Target, the OsmC family protein from the Bacteroidota/Chlorobiota group: MAIWYQAIVSGCFMTTFTTIAEYSRLKYEELSVPATGTMSNESDKFAMTEIILRPKLVIMDENQNDKALRILEKAEEACLITRSIKTEVKLEPEVLVAVGG
Starting binder, a nanobody numbered straight along the chain: QVQLQESGGGLVQSGGSLRLSCAASRNLSHLLVLGWYRQAPGNQRELVASIWYYGGTNYVDSVKGRFTISRDIAENTVYLQMNSLNPEDTAVYYCKGIFFEDYDVDSYWGKGTQVTVSS

Folding the sequences together gives this model.
Amino acid sequence: MAIWYQAIVSGCFMTTFTTIAEYSRLKYEELSVPATGTMSNESDKFAMTEIILRPKLVIMDENQNDKALRILEKAEEACLITRSIKTEVKLEPEVLVAVGG
Amino acid sequence: QVQLQESGGGLVQSGGSLRLSCAASRNLSHLLVLGWYRQAPGNQRELVASIWYYGGTNYVDSVKGRFTISRDIAENTVYLQMNSLNPEDTAVYYCKGIFFEDYDVDSYWGKGTQVTVSS
């Protein structure tokens, strides 16, 4: 149950990020979204109390750093609109610039 | 800038129905997702229902089977049909939408519409 909530939230986030990034013309090399969750009290009966999303995003242009952070924030916001979960969701992003080859 | 305007609120007796409208000043083809929220006195604003640009919908448990979110792209309006209302549904209802705009994305709130359900 808890693993499924993490996967659902991460999947929504990745899909939504991709959609917004394409529209906003953010060029990125890769995105990964590890998620961790915290359970409280009766583990089977109570939902996860917290999910932390730790996206690691590698962008192509350092001048797009602020745009990248904004898009990550909006992807989370959109996914919270569509999910009926009581779990607190936190975002801890890391944006890196690709090293030319 | 996108403006969202709710309408359709009012006073209704328990068991009755209302349809709320959220009219957008921007074409809904630019909508990523829209949610209806409600806030009763002394409570935090809470999600009620949501609709994505592809048509997918979500509802909180307390309204499932009673409320239906839908959209009319031609009228740039998202609706919340509320059936079998009870006094616990009394609240100010707000819409919040996230729109694509000029190679950016922004969120907007409406100003709210009062729904009062009498016993």

Every structure and every binding change described here is a computational model's prediction; none of it has been observed in an experiment.

**Mutant 1: K96Y**

K96 sits in CDR3 of the binder, where it forms a salt bridge with the target's E77 and packs against I81. The edit swaps a charged chain for an aromatic one with a hydroxyl. With K96Y in place, the binder is predicted to bind the target as before, and the template stays unchanged. Y96 keeps hold of both target residues, now through a hydrogen bond to E77 and packing on I81. That probably makes up for the lost charge pairing.

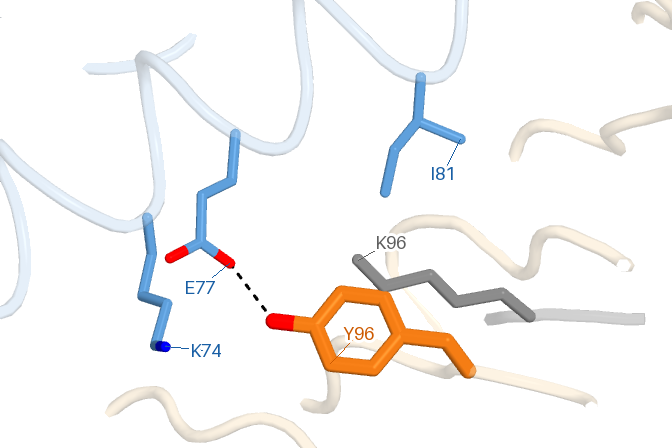
K96Y on the binder, with the old side chain in gray, the new one in orange and the target's K74, E77 and I81 in blue. The close-ups each come from a single predicted structure, whose polar contacts are dashed; the text follows the consensus of the predictions, so the two can differ.

**Mutant 2: D106W**

D106, also in CDR3, forms a salt bridge with the target's R70. The edit replaces a small acid with a large, neutral aromatic. Set against the template, D106W is predicted to be equivalent, so it is not carried forward. W106 still lies against R70, but by packing rather than by charge. The likely reading is that the acid at 106 is not essential, even with a basic partner in reach.

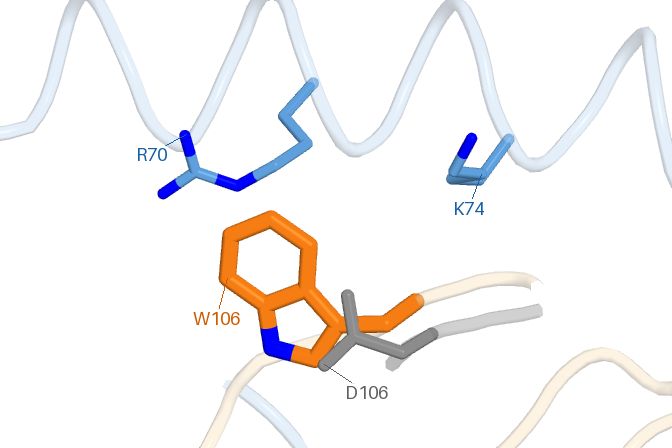
D106W on the binder, near the target's R70 and K74.

**Mutant 3: S50P/F100I**

S50 in CDR2 packs on the target's T82, and F100 in CDR3 packs on I20 and Y23. One edit puts a rigid proline at 50; the other replaces an aromatic ring with a branched aliphatic chain. In the S50P/F100I variant, the bond with the target is predicted to be weaker than in the template, which stays. Both new residues touch the same target residues as the old ones, so the contacts do not explain the loss. Nor can it be assigned to either edit, since they come together.

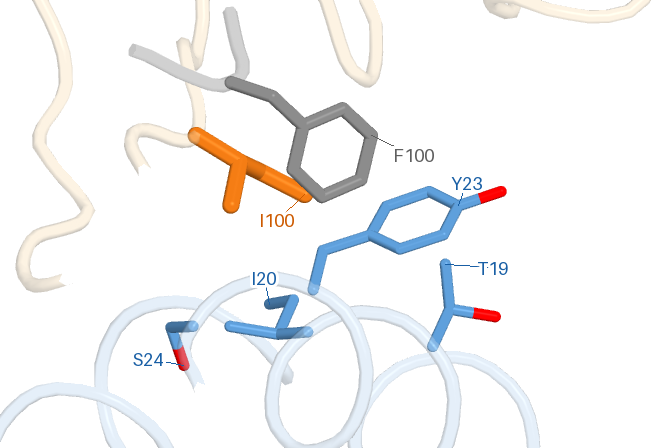
F100I on the binder, near the target's T19, I20, Y23 and S24.

**Mutant 4: D106E**

This edit returns to D106 and its salt bridge with the target's R70, lengthening the side chain while keeping its negative charge. With D106E, the binder is predicted to bind the target as before, and the template stays. E106 makes the same salt bridge with R70. The unchanged charge probably accounts for the unchanged result.

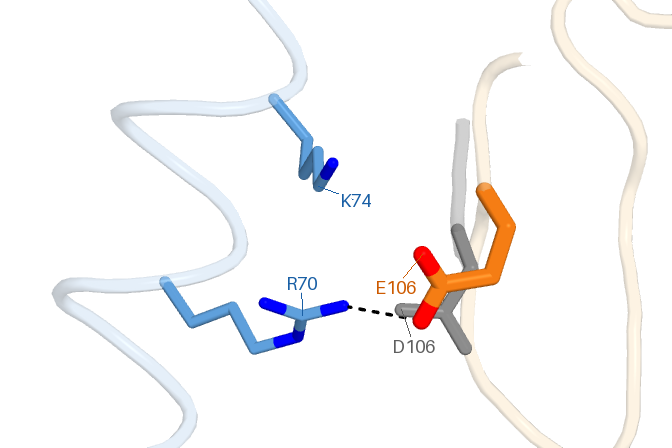
D106E on the binder, near the target's R70 and K74.

**Mutant 5: N58L/K96H**

N58 in CDR2 hydrogen-bonds to the backbone of the target's T82, while K96 holds E77 by a salt bridge and packs on I81. The edits put a greasy leucine at 58 and a shorter, ring-bearing histidine at 96. Set against the template, N58L/K96H is predicted to be worse, and it is dropped. L58 gains packing on I81 and S84 but gives up the hydrogen bond; H96 only grazes E77 and loses I81. Losing polar anchors at both positions may be the cause, though the pair does not show which matters more.

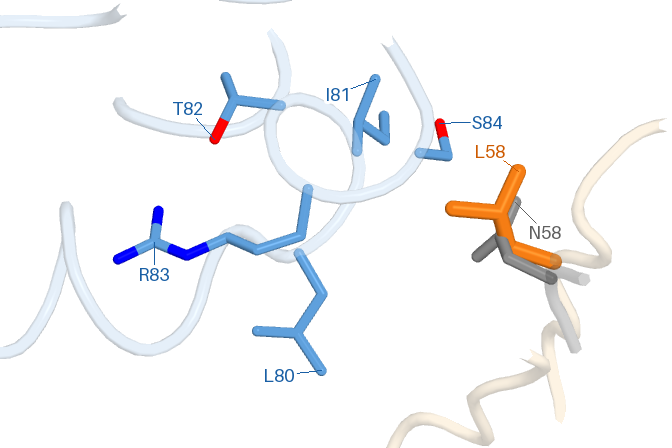
N58L on the binder, near the target's L80, I81, T82, R83 and S84.

**Mutant 6: W52N/D106N**

W52 in CDR2 packs broadly on the target's C12, T16, A78 and T82, and D106 forms its salt bridge with R70. Both become asparagine, which is small, polar and uncharged. In the W52N/D106N variant, the bond with the target is predicted to be stronger than in the template, and this double edit becomes the new template. On paper both positions lose contact: N52 just brushes T82, and N106 just brushes K74. Elsewhere, the binder's S50 gains a hydrogen bond to the backbone of T82, and L32 reaches A78. Removing the bulky tryptophan may let the neighboring loops settle closer, but the two edits are not separated.

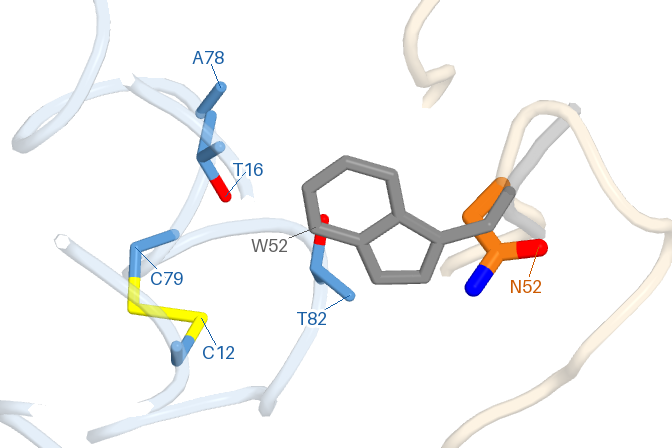
W52N on the binder, near the target's C12, T16, A78, C79 and T82.

**Mutant 7: I98L**

I98 in CDR3 packs on the target's E77, A78 and I81. Leucine has the same size and greasiness but branches at a different point. With I98L, the binder is predicted to bind the target more readily, and the edit joins the template. L98 keeps E77 and A78 but no longer packs on I81. Around it, N52 now packs on T82, and the backbones of D102 and V105 hydrogen-bond to Y23 and K74. The different branching may simply suit the loop better.

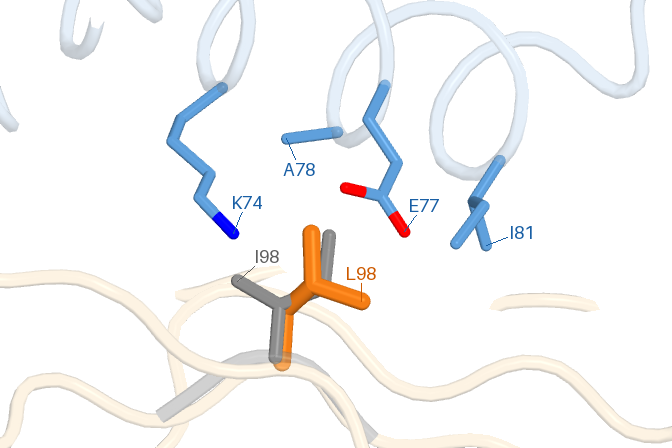
I98L on the binder, near the target's K74, E77, A78 and I81.

**Mutant 8: Y53R**

Y53 in CDR2 has no lasting contact with the target in the template. The edit gives it a long, positively charged side chain. Set against the template, Y53R is predicted to be equivalent, and the template stays. R53 reaches T19 only lightly, while neighboring Y54 loses its hydrogen bond to T19 and N52 its packing on T82. The new charge finds no acidic partner, which may be why it brings no gain.

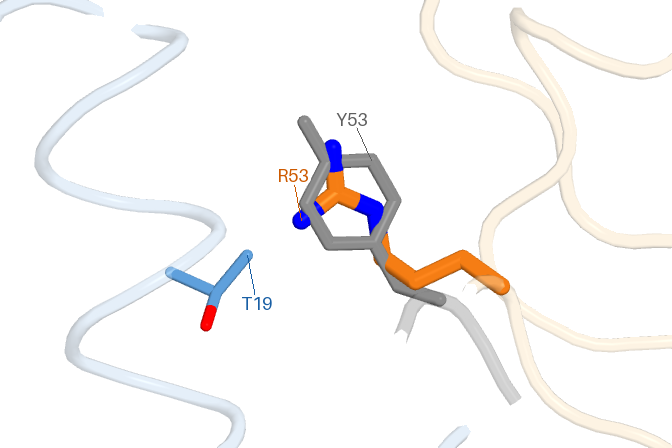
Y53R on the binder, near the target's T19.

**Mutant 9: Y59M/K96Y**

Y59, at the end of CDR2, only skims the target's S84. K96 again pairs with E77 and packs on I81. The edits bring in a flexible methionine at 59 and a tyrosine at 96. In the Y59M/K96Y variant, the bond with the target is predicted to be stronger than in the template, and both edits are carried forward. M59 leaves the target altogether, while Y96 hydrogen-bonds to E77 and packs on both E77 and I81. L32 also gains T16, and Y54 gains T15. Tyrosine's mix of ring and hydroxyl suits this spot, but K96Y alone changed nothing in the earlier template, so the gain cannot be credited to it.

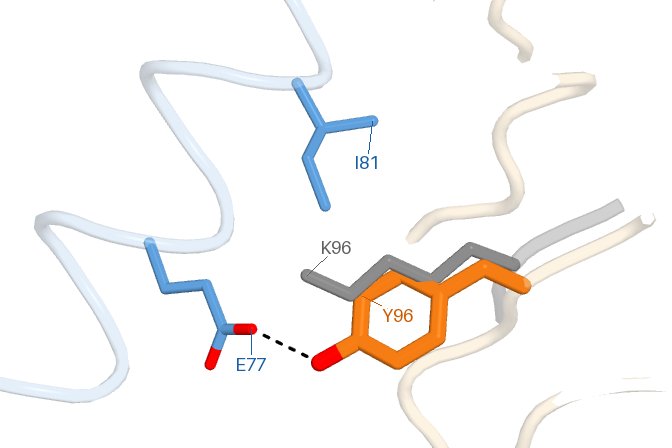
K96Y on the binder, near the target's E77 and I81.

**Mutant 10: N52L**

N52 in CDR2 packs on the target's T82. The edit trades its polar amide for a purely hydrophobic chain of similar size. With N52L, the binder is predicted to bind the target far less readily, and the template stays. L52 still packs on T82, but S50 loses its hydrogen bond to the T82 backbone, and Y54 lets go of T15 and T19. A greasy side chain probably disturbs a patch held together by polar contacts.

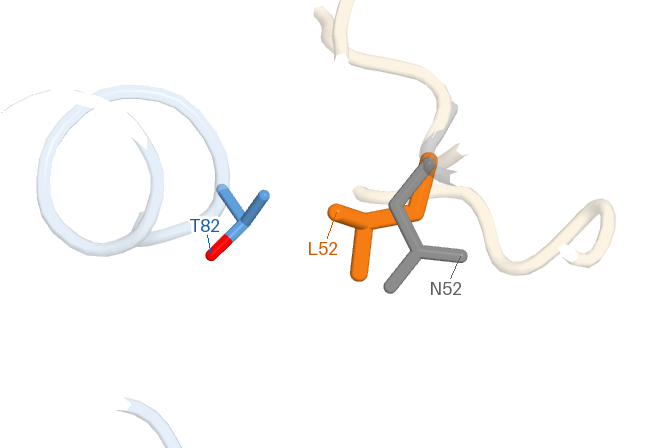
N52L on the binder, near the target's T82.

**Mutant 11: Y103L**

Y103 in CDR3 hydrogen-bonds to the target's R25 and packs on it, while its backbone bonds to S24. Leucine removes the ring and the hydroxyl. Set against the template, Y103L is predicted to be equivalent, and it is not adopted. L103 keeps the packing on R25 and the backbone bond to S24; only the side chain's hydrogen bond goes. That bond therefore seems to add little.

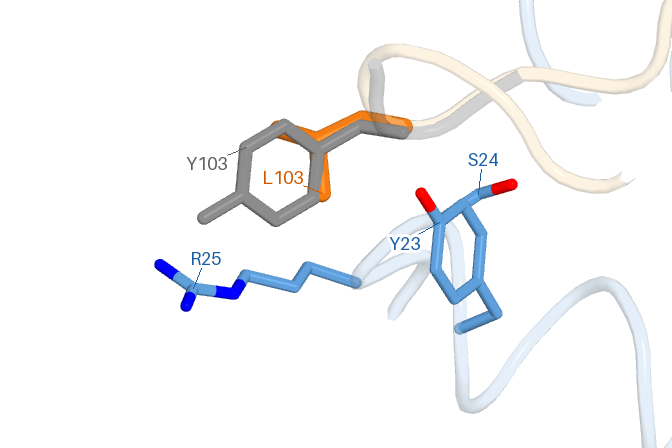
Y103L on the binder, near the target's Y23, S24 and R25.

**Mutant 12: Y96K/L98I**

Y96 hydrogen-bonds to the target's E77 and packs on E77 and I81; L98 packs on E77 and A78. Both edits restore the starting residues. In the Y96K/L98I variant, the bond with the target is predicted to be weaker than in the template, which stays. K96 regains its salt bridge with E77, and I98 regains I81, yet L32, Y53 and Y54 lose contacts with T16, T19 and T15. Better local contacts apparently do not offset that loosening, and the pair leaves the blame shared.

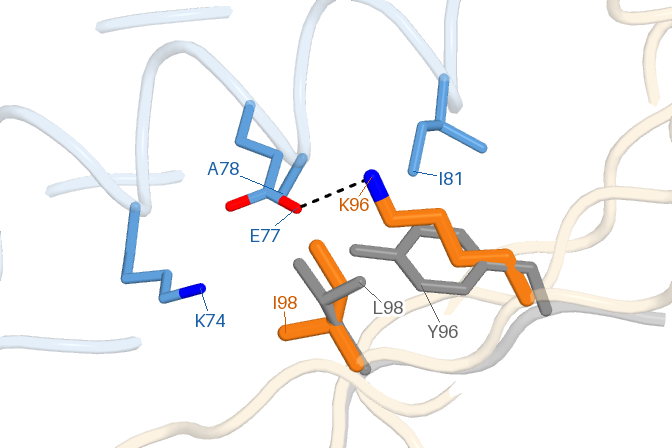
Y96K and L98I on the binder, near the target's K74, E77, A78 and I81.

**Mutant 13: N58S/L98I**

N58 lightly touches the target's T82, R83 and S84, and L98 packs on E77 and A78. Serine is a shorter polar residue; isoleucine again moves the branch. With N58S/L98I, the binder is predicted to bind the target less readily, and the template stays. S58 gains a hydrogen bond to S84 and I98 keeps both its partners, but L32, Y53 and Y54 again lose T16, T19 and T15. Leucine at 98 may favor the loop arrangement that keeps them in place, though N58S could also contribute.

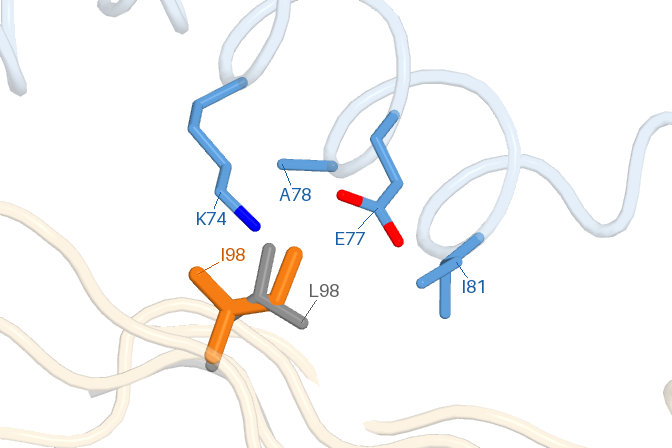
L98I on the binder, near the target's K74, E77, A78 and I81.

**Mutant 14: F100V**

F100 in CDR3 packs on the target's T19, I20 and Y23. Valine is hydrophobic too, but much smaller and without a ring. Set against the template, F100V is predicted to be far worse, and it is rejected. V100 reaches only Y23, and the backbone bonds from D102 to Y23 and from Y103 to S24 disappear. The likely cause is lost aromatic bulk.

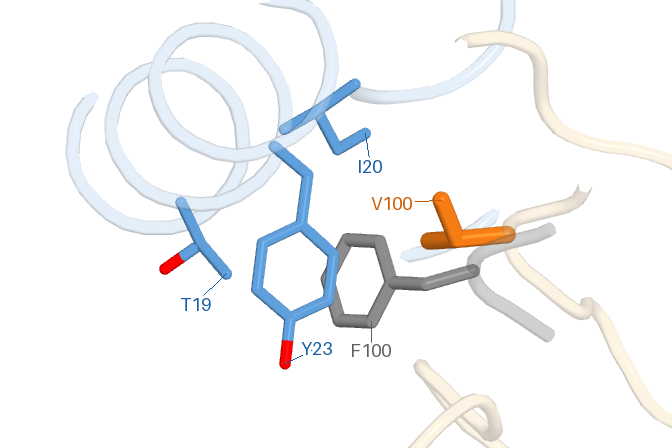
F100V on the binder, near the target's T19, I20 and Y23.

**Mutant 15: G35F/N58L**

G35, at the end of CDR1, barely meets the target's I81, and N58 lightly touches T82, R83 and S84. The edits add a large ring at 35 and a greasy chain at 58. In the G35F/N58L variant, the bond with the target is predicted to be far weaker than in the template, which stays. F35 packs on R83 and L58 on L80 and S84, but V33 and L47 both lose I81, and L32 loses T16. The added bulk probably pushes neighbors out of place; the two edits are not separated.

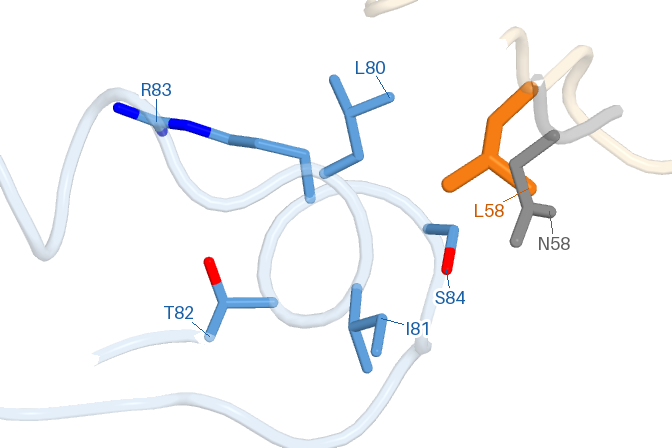
N58L on the binder, near the target's L80, I81, T82, R83 and S84.

**Mutant 16: R26K/L32F**

R26 in CDR1 brushes the target's Y23, while L32 packs on T16, I20 and A78. One edit keeps the positive charge; the other enlarges a hydrophobic side chain. With R26K/L32F, the binder is predicted to bind the target far less readily, and the template stays. K26 loses touch with the target. F32 adds T19 to its partners, but Y53 and Y54 lose T19 and T15. The larger ring may crowd them, though R26K cannot be ruled out.

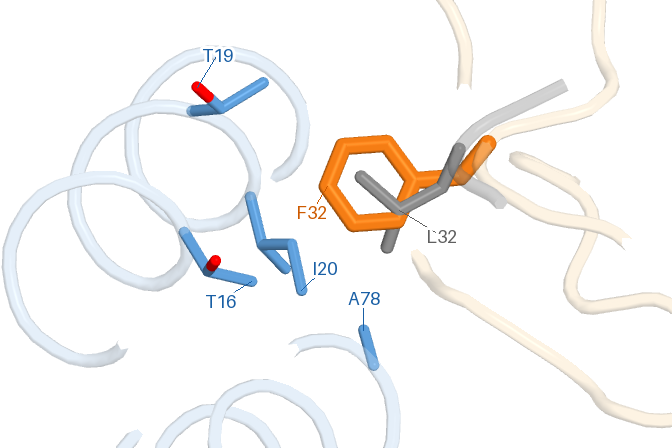
L32F on the binder, near the target's T16, T19, I20 and A78.

**Mutant 17: R26E/L98S**

R26 again only brushes the target's Y23, and L98 packs on E77 and A78. The edits reverse the charge at 26 and put a small polar residue at 98. Set against the template, R26E/L98S is predicted to be worse, and the template stands. E26 has no target contact, and S98 merely grazes E77. Lost hydrophobic packing at 98 is a plausible cause, but the charge reversal may also count.

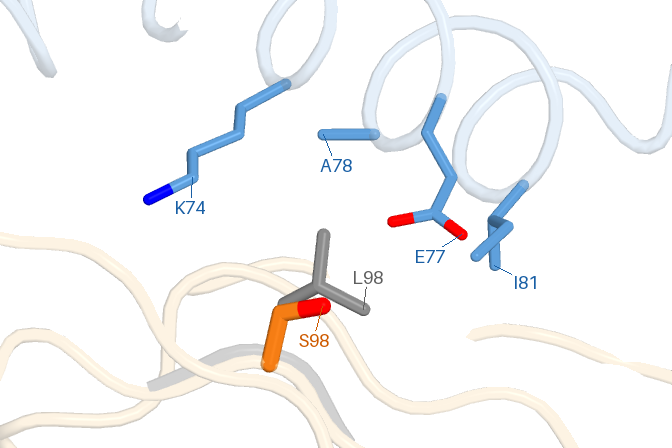
L98S on the binder, near the target's K74, E77, A78 and I81.

**What this target wants from a binder**

The best design overall is the template after Y59M/K96Y, carrying W52N, Y59M, K96Y, I98L and D106N, and it is predicted to bind far better than the start: QVQLQESGGGLVQSGGSLRLSCAASRNLSHLLVLGWYRQAPGNQRELVASINYYGGTNMVDSVKGRFTISRDIAENTVYLQMNSLNPEDTAVYYCYGLFFEDYDVNSYWGKGTQVTVSS

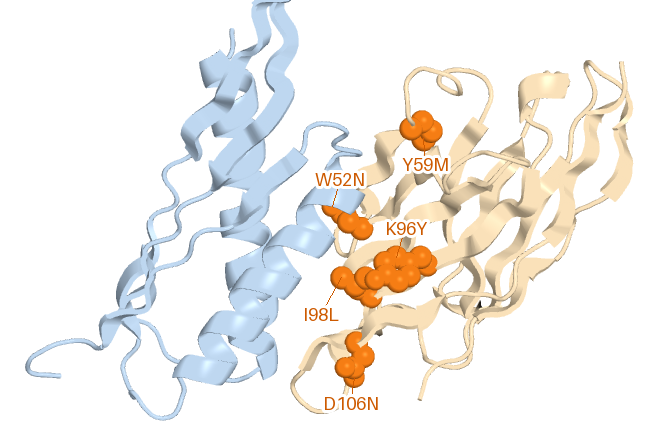
The whole final complex, with the target in pale blue, the binder in pale orange and the side chains that differ from the start as orange spheres.

The predictions favor a binder that lays hydrophobic side chains from CDR1 and CDR3 over the target's helices and frames them with polar contacts. Position 100 wants a large aromatic: valine there costs a great deal, and isoleucine appears in a weaker pair. Position 98 wants leucine, which beats isoleucine directly; the later pairs with isoleucine or serine agree but are not clean tests. At 32, leucine serves well, and the one variant with a larger ring fares much worse, alongside a second edit.

Position 52 favors small and polar over greasy, since leucine is badly tolerated; the gain on replacing tryptophan is shared with D106N. Position 96 should engage E77 and I81 together, which both tyrosine and lysine can do. Asparagine at 58 is best left alone, as every change there accompanies a loss, though never by itself.

Some positions are forgiving. The acid at 106 can be replaced, tyrosine at 103 can become leucine, and arginine at 53 neither helps nor hurts. What to avoid is extra bulk or grease near CDR2, and judging an edit only by the contacts its own side chain gains: several losing variants here gain contacts locally while neighboring loops let go.